User: The target is a bacterial DUF416 domain-containing protein, and the binder is a 75-residue minibinder.
Target sequence: MELLRYNEERLARDLERLPRQLRVAFAAACAERLLPSYFGFAGRTGRGNSNELASILQCIWDDLLGKTMTPEALQVKLDNCMRLIPEEDEGAFADGQPYAEDAAAALAYTLRCRVSGKSQDAAWAARRVYDALDHYVINREGIDPNEPGADERVLSDPIVQAELLRQRWDLDELLRAADQPDQGEAIKRLQQRARRDAAGLFRPNRPARET
Starting binder sequence: MSEEEKEELKEEIKDLMEYFIRKIAFEYEENIGDEENFEKAAKLLLEIFLVQLEAKMEAFDGFTFEDLLEVVRRL

Computed backbone of the complex, before any changes:
């Protein structure tokens, strides 16, 4: 079977085929899927600000649907989002801090994509979802990342393949929408799908198989 | 969830099922004479499908097994 692969350069080139608005929509869906990770971190630690992060993401969705922000308002939202990224702390891994960092960073890249129009910023938002799942699979399965074949073992995990399919599916849908007059409907469907898929982004491990 | 939201989800799941049916059929064609390799590929495809399906069902509290059967009947 041919596995889906994460290729950041290829994804950035494919995203270049989209109009700027739809590049931002793609990135926003990535941030949306990570958002519950931030909620989980904030709830466990009392740190961060889940309401503000969610509000910033909602402002992006509203902007995509016609409630356009000024460049100044966008920069304020980006600055605020950057302050919501948790600082690295070796003791915070058990609290899910790396996943909360990925969530806030994905939203920051979404905002940067809106400011810059660059497909690379949207590709970096997608990279954060992949990195979160890569880290999650390594931790859950007890994979030694230094062993030969570790990267392929992570890539072949059904959770990782499911996200790579979501990203491909979203890209293909948005490419079709780019040729249509009803891009708003595609953006709304994307938002709703991303919210539905976010709840299950990280799967509980199946009952353990003894090694 | 409204009936419109439920119908949208059914259509989304239908499209997902059609995708995985075609992928499994492709793997069968690619692995004629290699039953073990086909079974390995099909297992992985089914696991990926179930991950996707579970995410959608967790997000929507009113989506039932009968709704899934209706989706299958639409294929």
């Amino acid at each position: 079977m041919e596995l889906l692969r994460y290729n950041e350069e290829r994804l950035a080139r494919d995203l270049e085929r989209l109009p700027r608005q739809l590049r931002v929509a793609f990135a926003a869906a990535c941030a949306e899927r990570l958002l519950p990770s931030y909620f989980g971190f904030a709830g466990r630690t009392g740190r961060g600000n889940s309401n503000e992060l969610a509000s910033i993401l909602q402002c992006i969705w509203d902007d995509l649907l016609g409630k356009t922000m000024t460049p100044e308002a966008l920069q304020v939202k980006l600055d605020n989002c950057m302050r919501l990224i948790p600082e690295e702390d070796e003791g915070a891994f058990a609290d899910g801090q790396p996943y909360a960092e990925d969530a806030a960073a994905a939203l920051a890249y979404t905002l940067r994509c809106r400011v810059s129009g660059k497909s690379q910023d949207a590709a970096w938002a997608a990279r954060r979802v992949y990195d979160a799942l890569d880290h999650y699979v390594i931790n859950r399965e007890g994979i030694d990342p230094n062993e030969p074949g570790a990267d392929e073992r992570v890539l072949s995990d059904p959770i990782v393949q499911a996200e790579l399919l979501r990203q491909r599916w979203d890209l293909d849908e948005l490419l079709r929408a780019a040729d249509q007059p009803d891009q708003g409907e595609a953006i709304k469907r994307l938002q709703q799908r991303a919210r539905r898929d976010a709840a299950g982004l990280f799967r509980p491990n199946r009952p353990a198989r003894e090694t | 969830m409204s009936e419109e939201e439920k119908e949208e989800l059914k259509e989304e799941i239908k499209d997902l099922m059609e995708y995985f049916i075609r992928k499994i059929a492709f793997e069968y064609e690619e692995n004629i004479g290699d039953e073990e390799n086909f079974e390995k590929a099909a297992k992985l495809l089914l696991e990926i499908f179930l991950v996707q399906l579970e995410a959608k069902m967790e997000a929507f509290d009113g989506f039932t097994f009968e709704d899934l059967l209706e989706v299958v009947r639409r294929l």
No measurement backs the structures or the binding outcomes discussed here; both are computed predictions. The first step puts aspartate in place of Glu8 and phenylalanine in place of Leu44. What happens?

Expert: Together, the two edits are predicted to strengthen binding, so both are carried into the template. Residue 44 is on the binder's second helix. Leucine there touches the target's Met1 and Pro158; phenylalanine touches both and also reaches Leu3, Ser156 and Gln161. Residue 8, on the first helix, makes only slight contact before and after, shifting from the target's Arg189 and Gln192 to Gln192 and Arg196. The binder's Ala41 loses its contact with Met1. A larger, aromatic side chain probably suits this largely nonpolar patch, but the step doesn't separate the two edits.

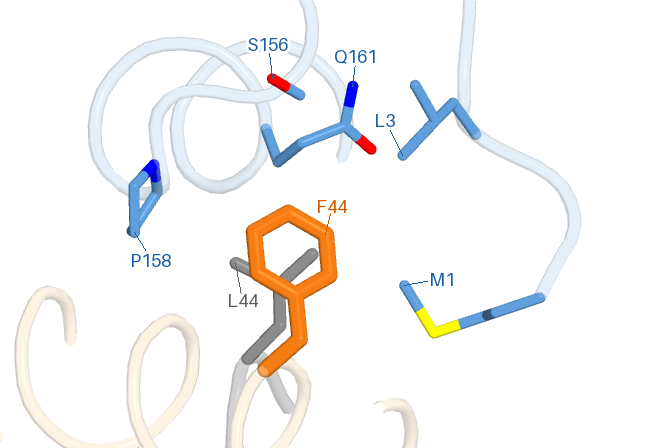
Close-up of phenylalanine (orange) in place of Leu44 (gray), with the target's Met1, Leu3, Ser156, Pro158 and Gln161 in blue. The close-ups each come from a single predicted structure, whose polar contacts are dashed; some don't hold up in repeat predictions, and the text doesn't count them.

User: Next, on that template, glycine in place of Leu45 and methionine in place of Ala59, both on the second helix?

Expert: This pair is predicted to weaken binding severely, and the template stays as it was. In the template, Leu45 rests against the target's Met1, and Ala59 against Arg196. With the edits, the model no longer places either residue reliably, so there are no new contacts to read. Glycine has no side chain to offer Met1, which may be part of the problem, but the loss can't be divided between the two edits.

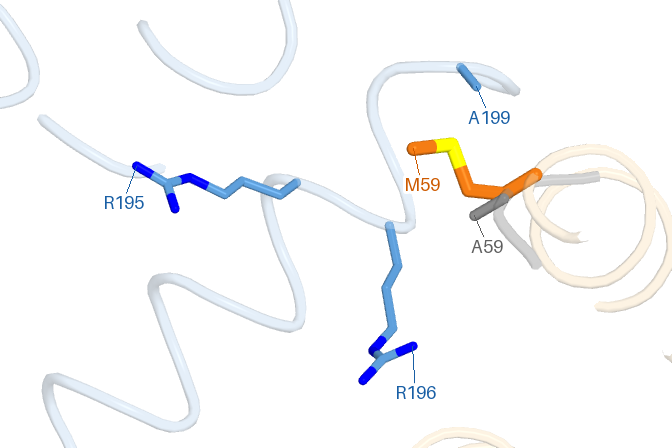
Close-up of methionine in place of Ala59, near the target's Arg195, Arg196 and Ala199.

User: What about aspartate in place of Ala55, again on the second helix?

Expert: Affinity is expected to fall greatly, so alanine is kept. That may be surprising, because the contact list looks richer: Ala55 simply sits against the target's Gly200, while aspartate keeps that contact and adds salt bridges to Arg166 and Arg203. The contacts therefore don't explain the result. One possible reason is that a charged group pays a high price for giving up water in a close-packed spot. Either way, a new salt bridge does not guarantee a better interface.

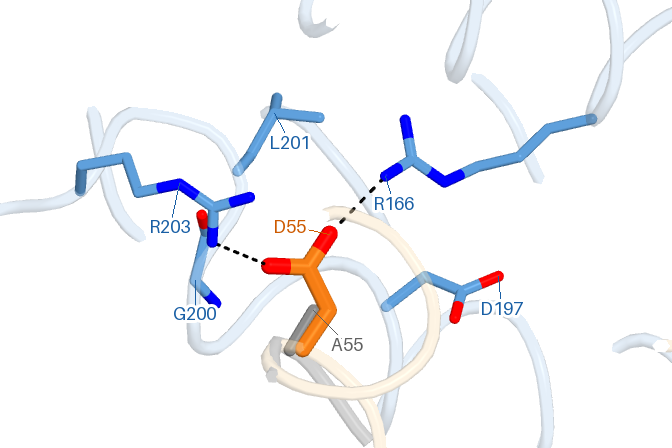
Close-up of aspartate in place of Ala55, with the target's Arg166, Asp197, Gly200, Leu201 and Arg203.

User: And serine in place of Ala59?

Expert: This edit is predicted to strengthen binding, and serine joins the template. Both the old alanine and the new serine touch the target's Arg196, so the listed contacts don't account for the gain. Serine is nearly as small as alanine but polar, which may suit a place beside an arginine.

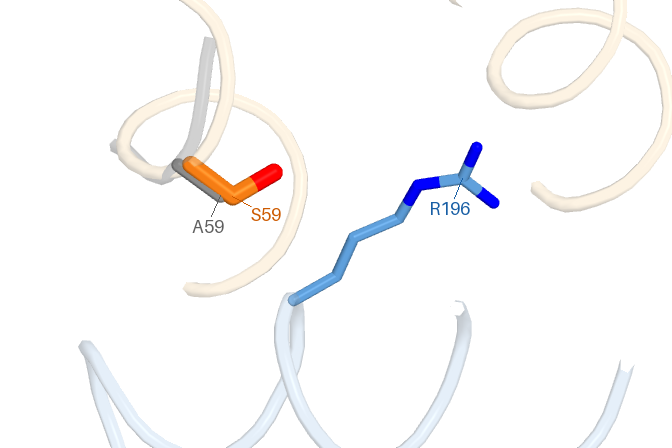
Close-up of serine in place of Ala59, beside the target's Arg196.

User: With serine at 59, how does aspartate in place of Glu54 do?

Expert: It is predicted to leave binding essentially unchanged, and the template keeps glutamate. Glu54, on the second helix, makes only a slight contact with the target's Asn205; aspartate makes an equally slight one with Arg203. Both side chains carry a negative charge and differ only in length, which probably matters little where contact is so light.

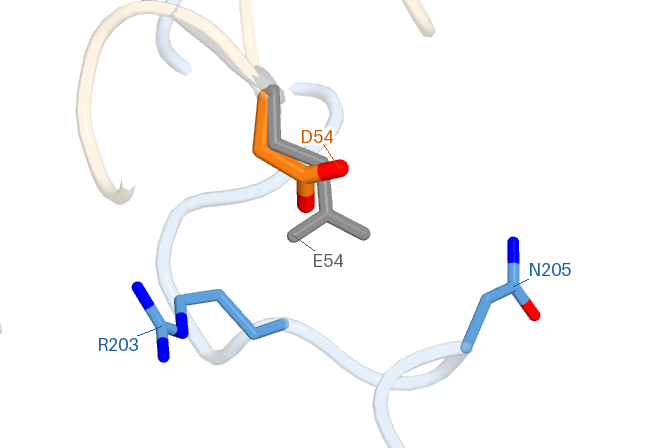
Close-up of aspartate in place of Glu54, near the target's Arg203 and Asn205.

User: The next step changes both positions from the first one: tryptophan in place of Asp8 and glutamate in place of Phe44.

Expert: Expect a large loss of affinity; neither edit is kept. Phe44 touches the target's Met1, Leu3, Ser156, Pro158 and Gln161, while Asp8 only grazes Gln192 and Arg196. The modelled position of the new side chains is too uncertain to interpret. Putting a negative charge among Met1, Leu3 and Pro158 is a likely source of trouble, though the tryptophan may contribute too.

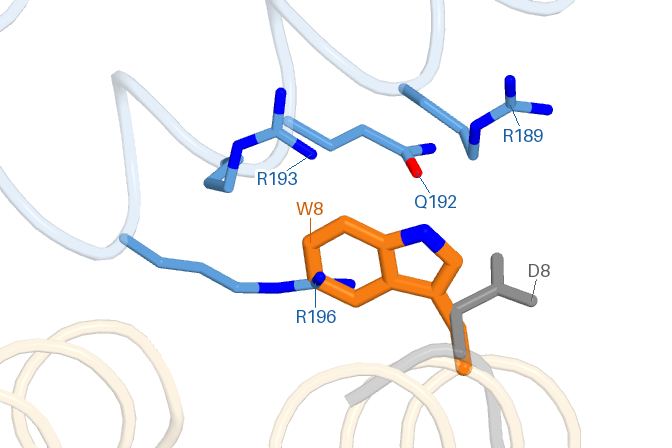
Close-up of tryptophan in place of Asp8, laid onto the earlier pose, with the target's Arg189, Gln192, Arg193 and Arg196.

User: Now threonine in place of Leu16 and phenylalanine in place of Val51?

Expert: The pair is predicted to weaken binding by a wide margin, and the template is unchanged. Leu16, on the first helix, lies against the target's Trp169. Val51, on the second, touches Pro158, Ile159 and Ala162. Neither replacement is placed dependably in the model. Threonine is smaller and more polar than leucine, so it probably offers Trp169 less, while phenylalanine may be too bulky for valine's place. The step can't say which matters more.

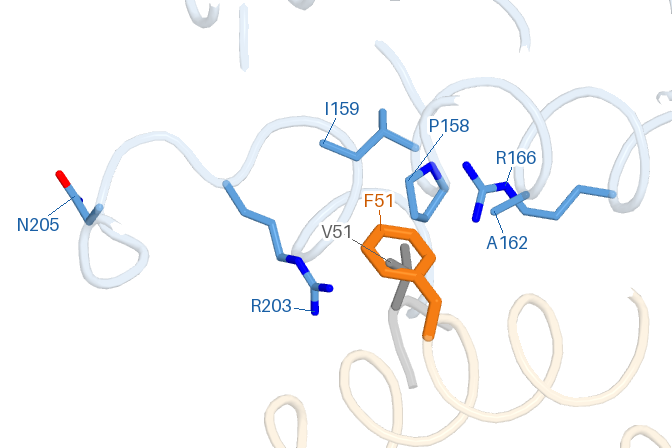
Close-up of phenylalanine in place of Val51, with the target's Pro158, Ile159, Ala162, Arg166, Arg203 and Asn205.

User: Does a gentler change on the first helix behave differently, with isoleucine in place of Leu16 and valine in place of Phe20?

Expert: No, affinity is again expected to drop heavily, and both original residues remain. Here the contacts fit the outcome. Leu16's contact with the target's Trp169 shrinks to a light touch with isoleucine, and Phe20's contact with Leu165 has no lasting replacement once valine is there. The binder's Glu12 also moves away from the target's Asp197, a like charge. All the side chains involved are nonpolar, so the likely problem is lost size and fit, shared in unknown proportion between the two positions.

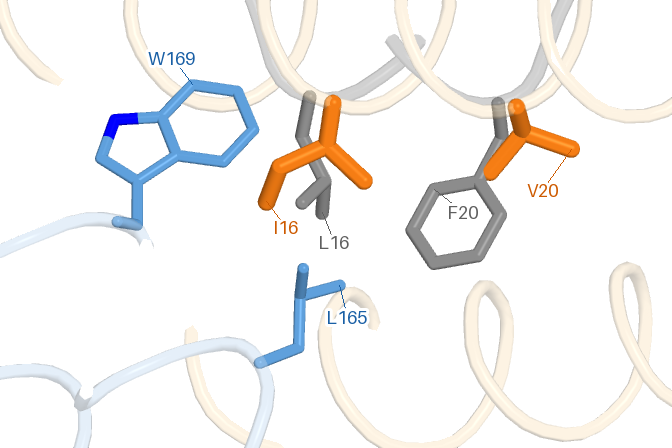
Close-up of isoleucine in place of Leu16 and valine in place of Phe20, facing the target's Leu165 and Trp169.

User: Next come phenylalanine in place of Tyr19 and alanine in place of Ser59.

Expert: Binding is predicted to weaken greatly, so tyrosine and serine stay. Yet the direct contacts hardly change: residue 19, on the first helix, still touches the target's Leu165 and Trp169, and residue 59 still touches Arg196. Elsewhere, the binder's Phe60 gains a contact with Arg196 and Gln52 loses one with Ala162. An earlier step helps here. Serine for alanine at 59 gave a plain gain, so undoing it should cost about that much, and this loss looks larger. Tyrosine's hydroxyl, the only thing phenylalanine lacks, therefore probably matters, though no step tests it alone.

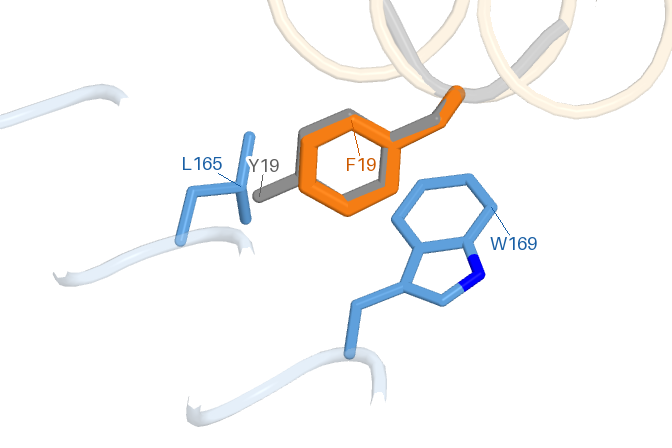
Close-up of phenylalanine in place of Tyr19, against the target's Leu165 and Trp169.

User: What do glutamine in place of Glu12 and arginine in place of Glu47 do?

Expert: They are predicted to weaken binding drastically, and both glutamates are retained. Glu12, on the first helix, touches the target's Arg193 and forms a salt bridge with Arg196, despite lying near the like-charged Asp197. Glu47, on the second helix, touches Pro158. The model gives no trustworthy position for either new residue. Both edits remove negative charge, and one adds positive charge, facing a target surface rich in arginine; that is a plausible cause, with the shares unknown.

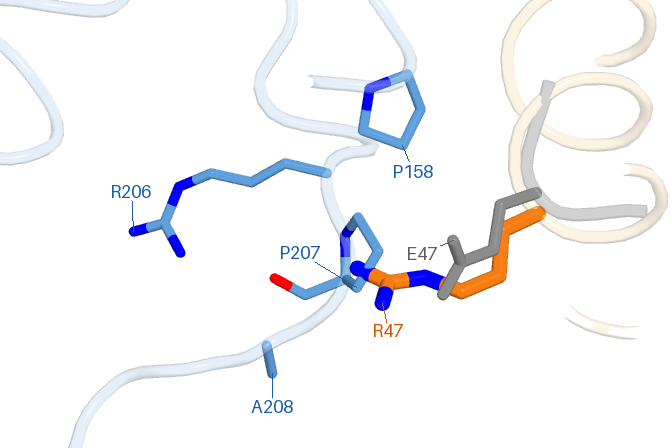
Close-up of arginine in place of Glu47, laid onto the earlier pose, with the target's Pro158, Arg206, Pro207 and Ala208.

User: And glutamate in place of Tyr19 together with tyrosine in place of Phe44?

Expert: A large reduction in affinity is expected, and the template holds. Tyr19 touches the target's Leu165 and Trp169, and Phe44 covers the patch from Met1 to Gln161. The altered residues have no dependable modelled position. Glutamate swaps an aromatic ring for a charge beside Leu165 and Trp169, a likely cost. Whether tyrosine at 44 does harm by itself remains open.

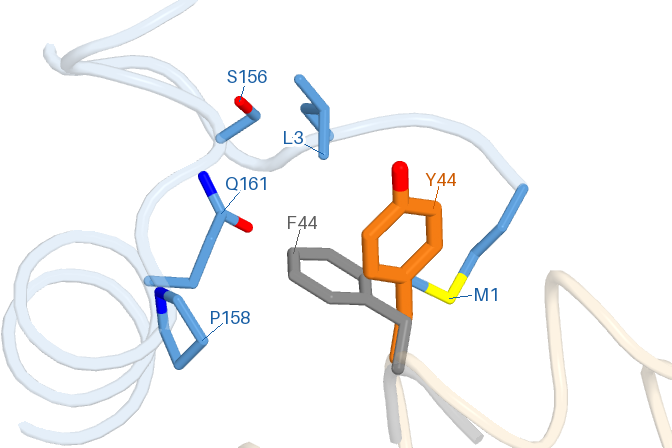
Close-up of tyrosine in place of Phe44, laid onto the earlier pose, with the target's Met1, Leu3, Ser156, Pro158 and Gln161.

User: Take Val51 by itself, then: alanine in its place?

Expert: This single edit is predicted to weaken binding strongly, so valine is kept. Val51 sits firmly against the target's Pro158, Ile159 and Ala162. Alanine keeps only faint contact with Pro158 and Ala162, plus Arg166, and loses Ile159. The smaller side chain probably leaves this nonpolar spot underfilled.

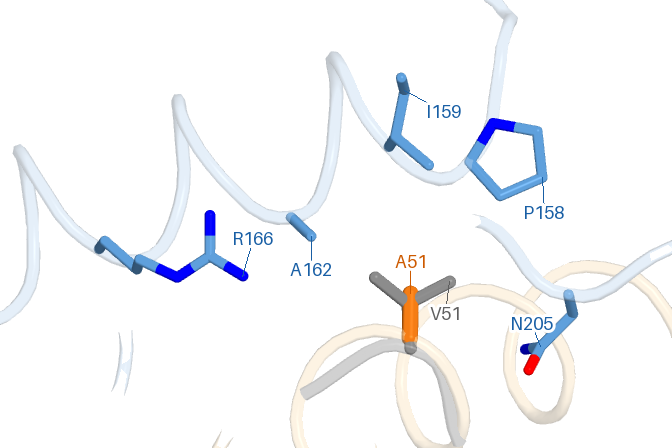
Close-up of alanine in place of Val51, with the target's Pro158, Ile159, Ala162, Arg166 and Asn205.

User: And Phe44 by itself, with serine in its place?

Expert: Affinity is expected to decline sharply, and phenylalanine stays. Of its contacts with the target's Met1, Leu3, Ser156, Pro158 and Gln161, serine keeps only a weak one with Met1. The binder's Ala41 regains contact with Met1, which doesn't make up the difference. Since nothing else is edited, the loss belongs to this position: a small polar side chain is probably a poor substitute for a large aromatic one here.

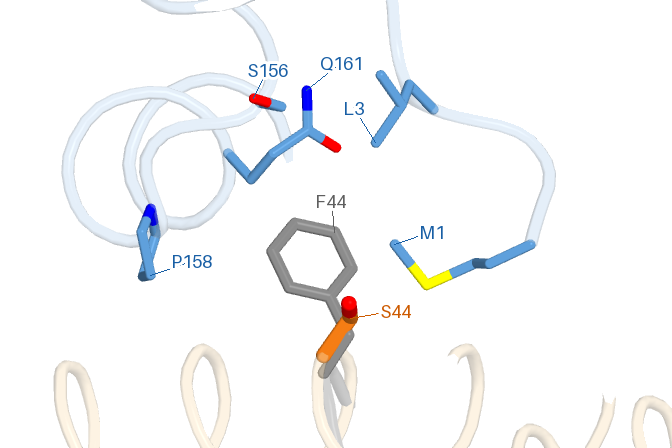
Close-up of serine in place of Phe44, with the target's Met1, Leu3, Ser156, Pro158 and Gln161.

User: How about methionine in place of Gln52, on the second helix?

Expert: The edit is predicted to strengthen binding, and methionine enters the template. Gln52 touches the target's Ala162; methionine keeps that contact and adds Leu165. A flexible, nonpolar side chain likely suits these two nonpolar neighbors better than a polar amide does.

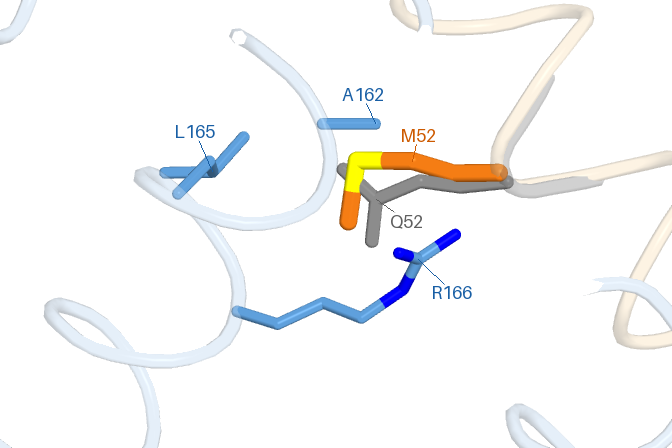
Close-up of methionine in place of Gln52, with the target's Ala162, Leu165 and Arg166.

User: With methionine at 52, try tryptophan in place of Leu9, on the first helix.

Expert: This one is predicted to weaken binding, plainly but not drastically, so leucine remains. Both side chains touch the target's Arg196, and the binder's Ser59 even gains a hydrogen bond from its side chain to the backbone of Arg196. The contacts don't explain the loss; tryptophan's much greater bulk may fit poorly.

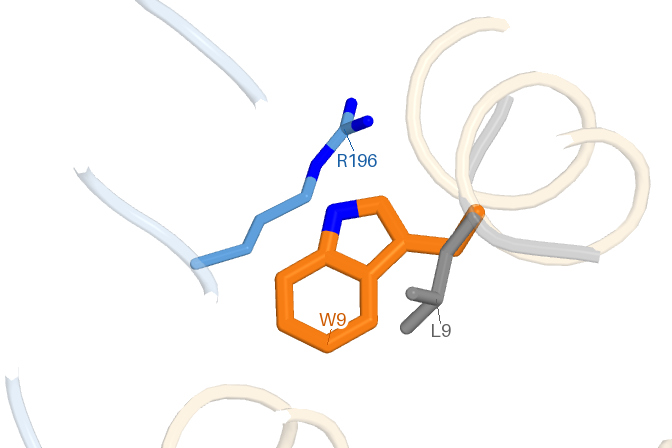
Close-up of tryptophan in place of Leu9, beside the target's Arg196.

User: And tyrosine in place of Leu9 with lysine in place of Glu58?

Expert: Affinity is expected to be reduced, again plainly, and the template keeps leucine and glutamate. Tyrosine still touches the target's Arg196. Glu58, on the second helix, loses its contact and salt bridge with Arg203 when it becomes lysine, which holds no stable contact. The binder's Glu54 picks up a salt bridge with Arg203, and Ser59's side chain hydrogen-bonds to the backbone of Arg196, but neither rescues the result. Lysine facing arginine places like charges together, a probable cost, though the tyrosine may share the blame.

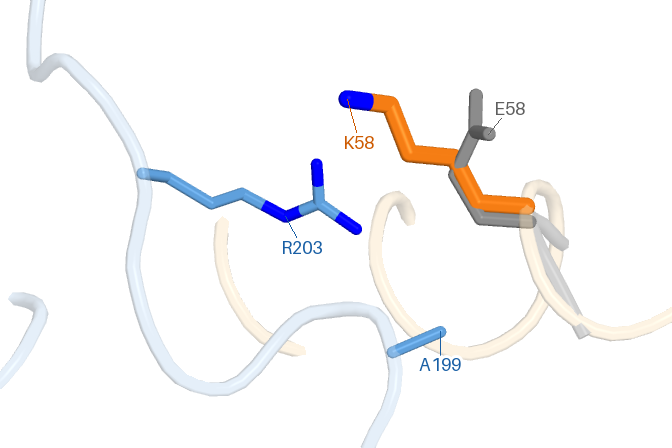
Close-up of lysine in place of Glu58, near the target's Ala199 and Arg203.

User: Which design comes out best overall?

Expert: The template with methionine at 52 does. It differs from the start by Asp8, Phe44, Met52 and Ser59, and is predicted to bind far more strongly than the starting design.
Best binder sequence: MSEEEKEDLKEEIKDLMEYFIRKIAFEYEENIGDEENFEKAAKFLLEIFLVMLEAKMESFDGFTFEDLLEVVRRL

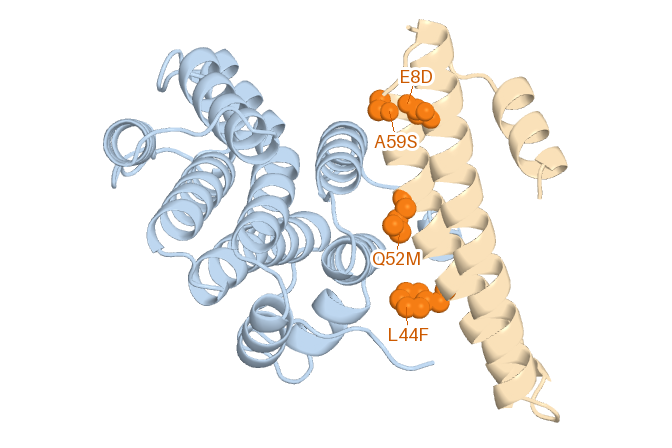
The whole final complex, with the target pale blue, the binder pale orange and the side chains that differ from the start shown as orange spheres.

User: So what does this target want from a binder?

Expert: The predictions favor two helices that combine a well-filled nonpolar core with acidic residues facing the target's arginines.

On the second helix, position 44 wants a large aromatic: phenylalanine meets Met1, Leu3 and Pro158, and serine alone costs a great deal. Position 51 wants valine, since alanine alone is much worse and phenylalanine fails in a pair. Position 52 favors methionine over glutamine, against Ala162 and Leu165. Position 55 should stay small and uncharged beside Gly200, and position 59 favors serine over alanine near Arg196.

On the first helix, Leu16, Tyr19 and Phe20 cover Leu165 and Trp169. Every replacement tried there came with a heavy predicted loss, but always in a pair, so each residue's share is uncertain. Leucine is preferred to tryptophan at position 9.

For charge, Glu12 pairs with Arg196 and Glu58 with Arg203, and keeping both is the safer choice, although their replacements were also tested only in pairs. At 54, either acid serves about equally well.

What to avoid, then, is shrinking the side chains at the core, placing charge within it, or turning acidic positions basic opposite arginines. Nor should a new salt bridge be taken as proof of improvement: aspartate at 55 gains two and is still predicted to bind far more weakly.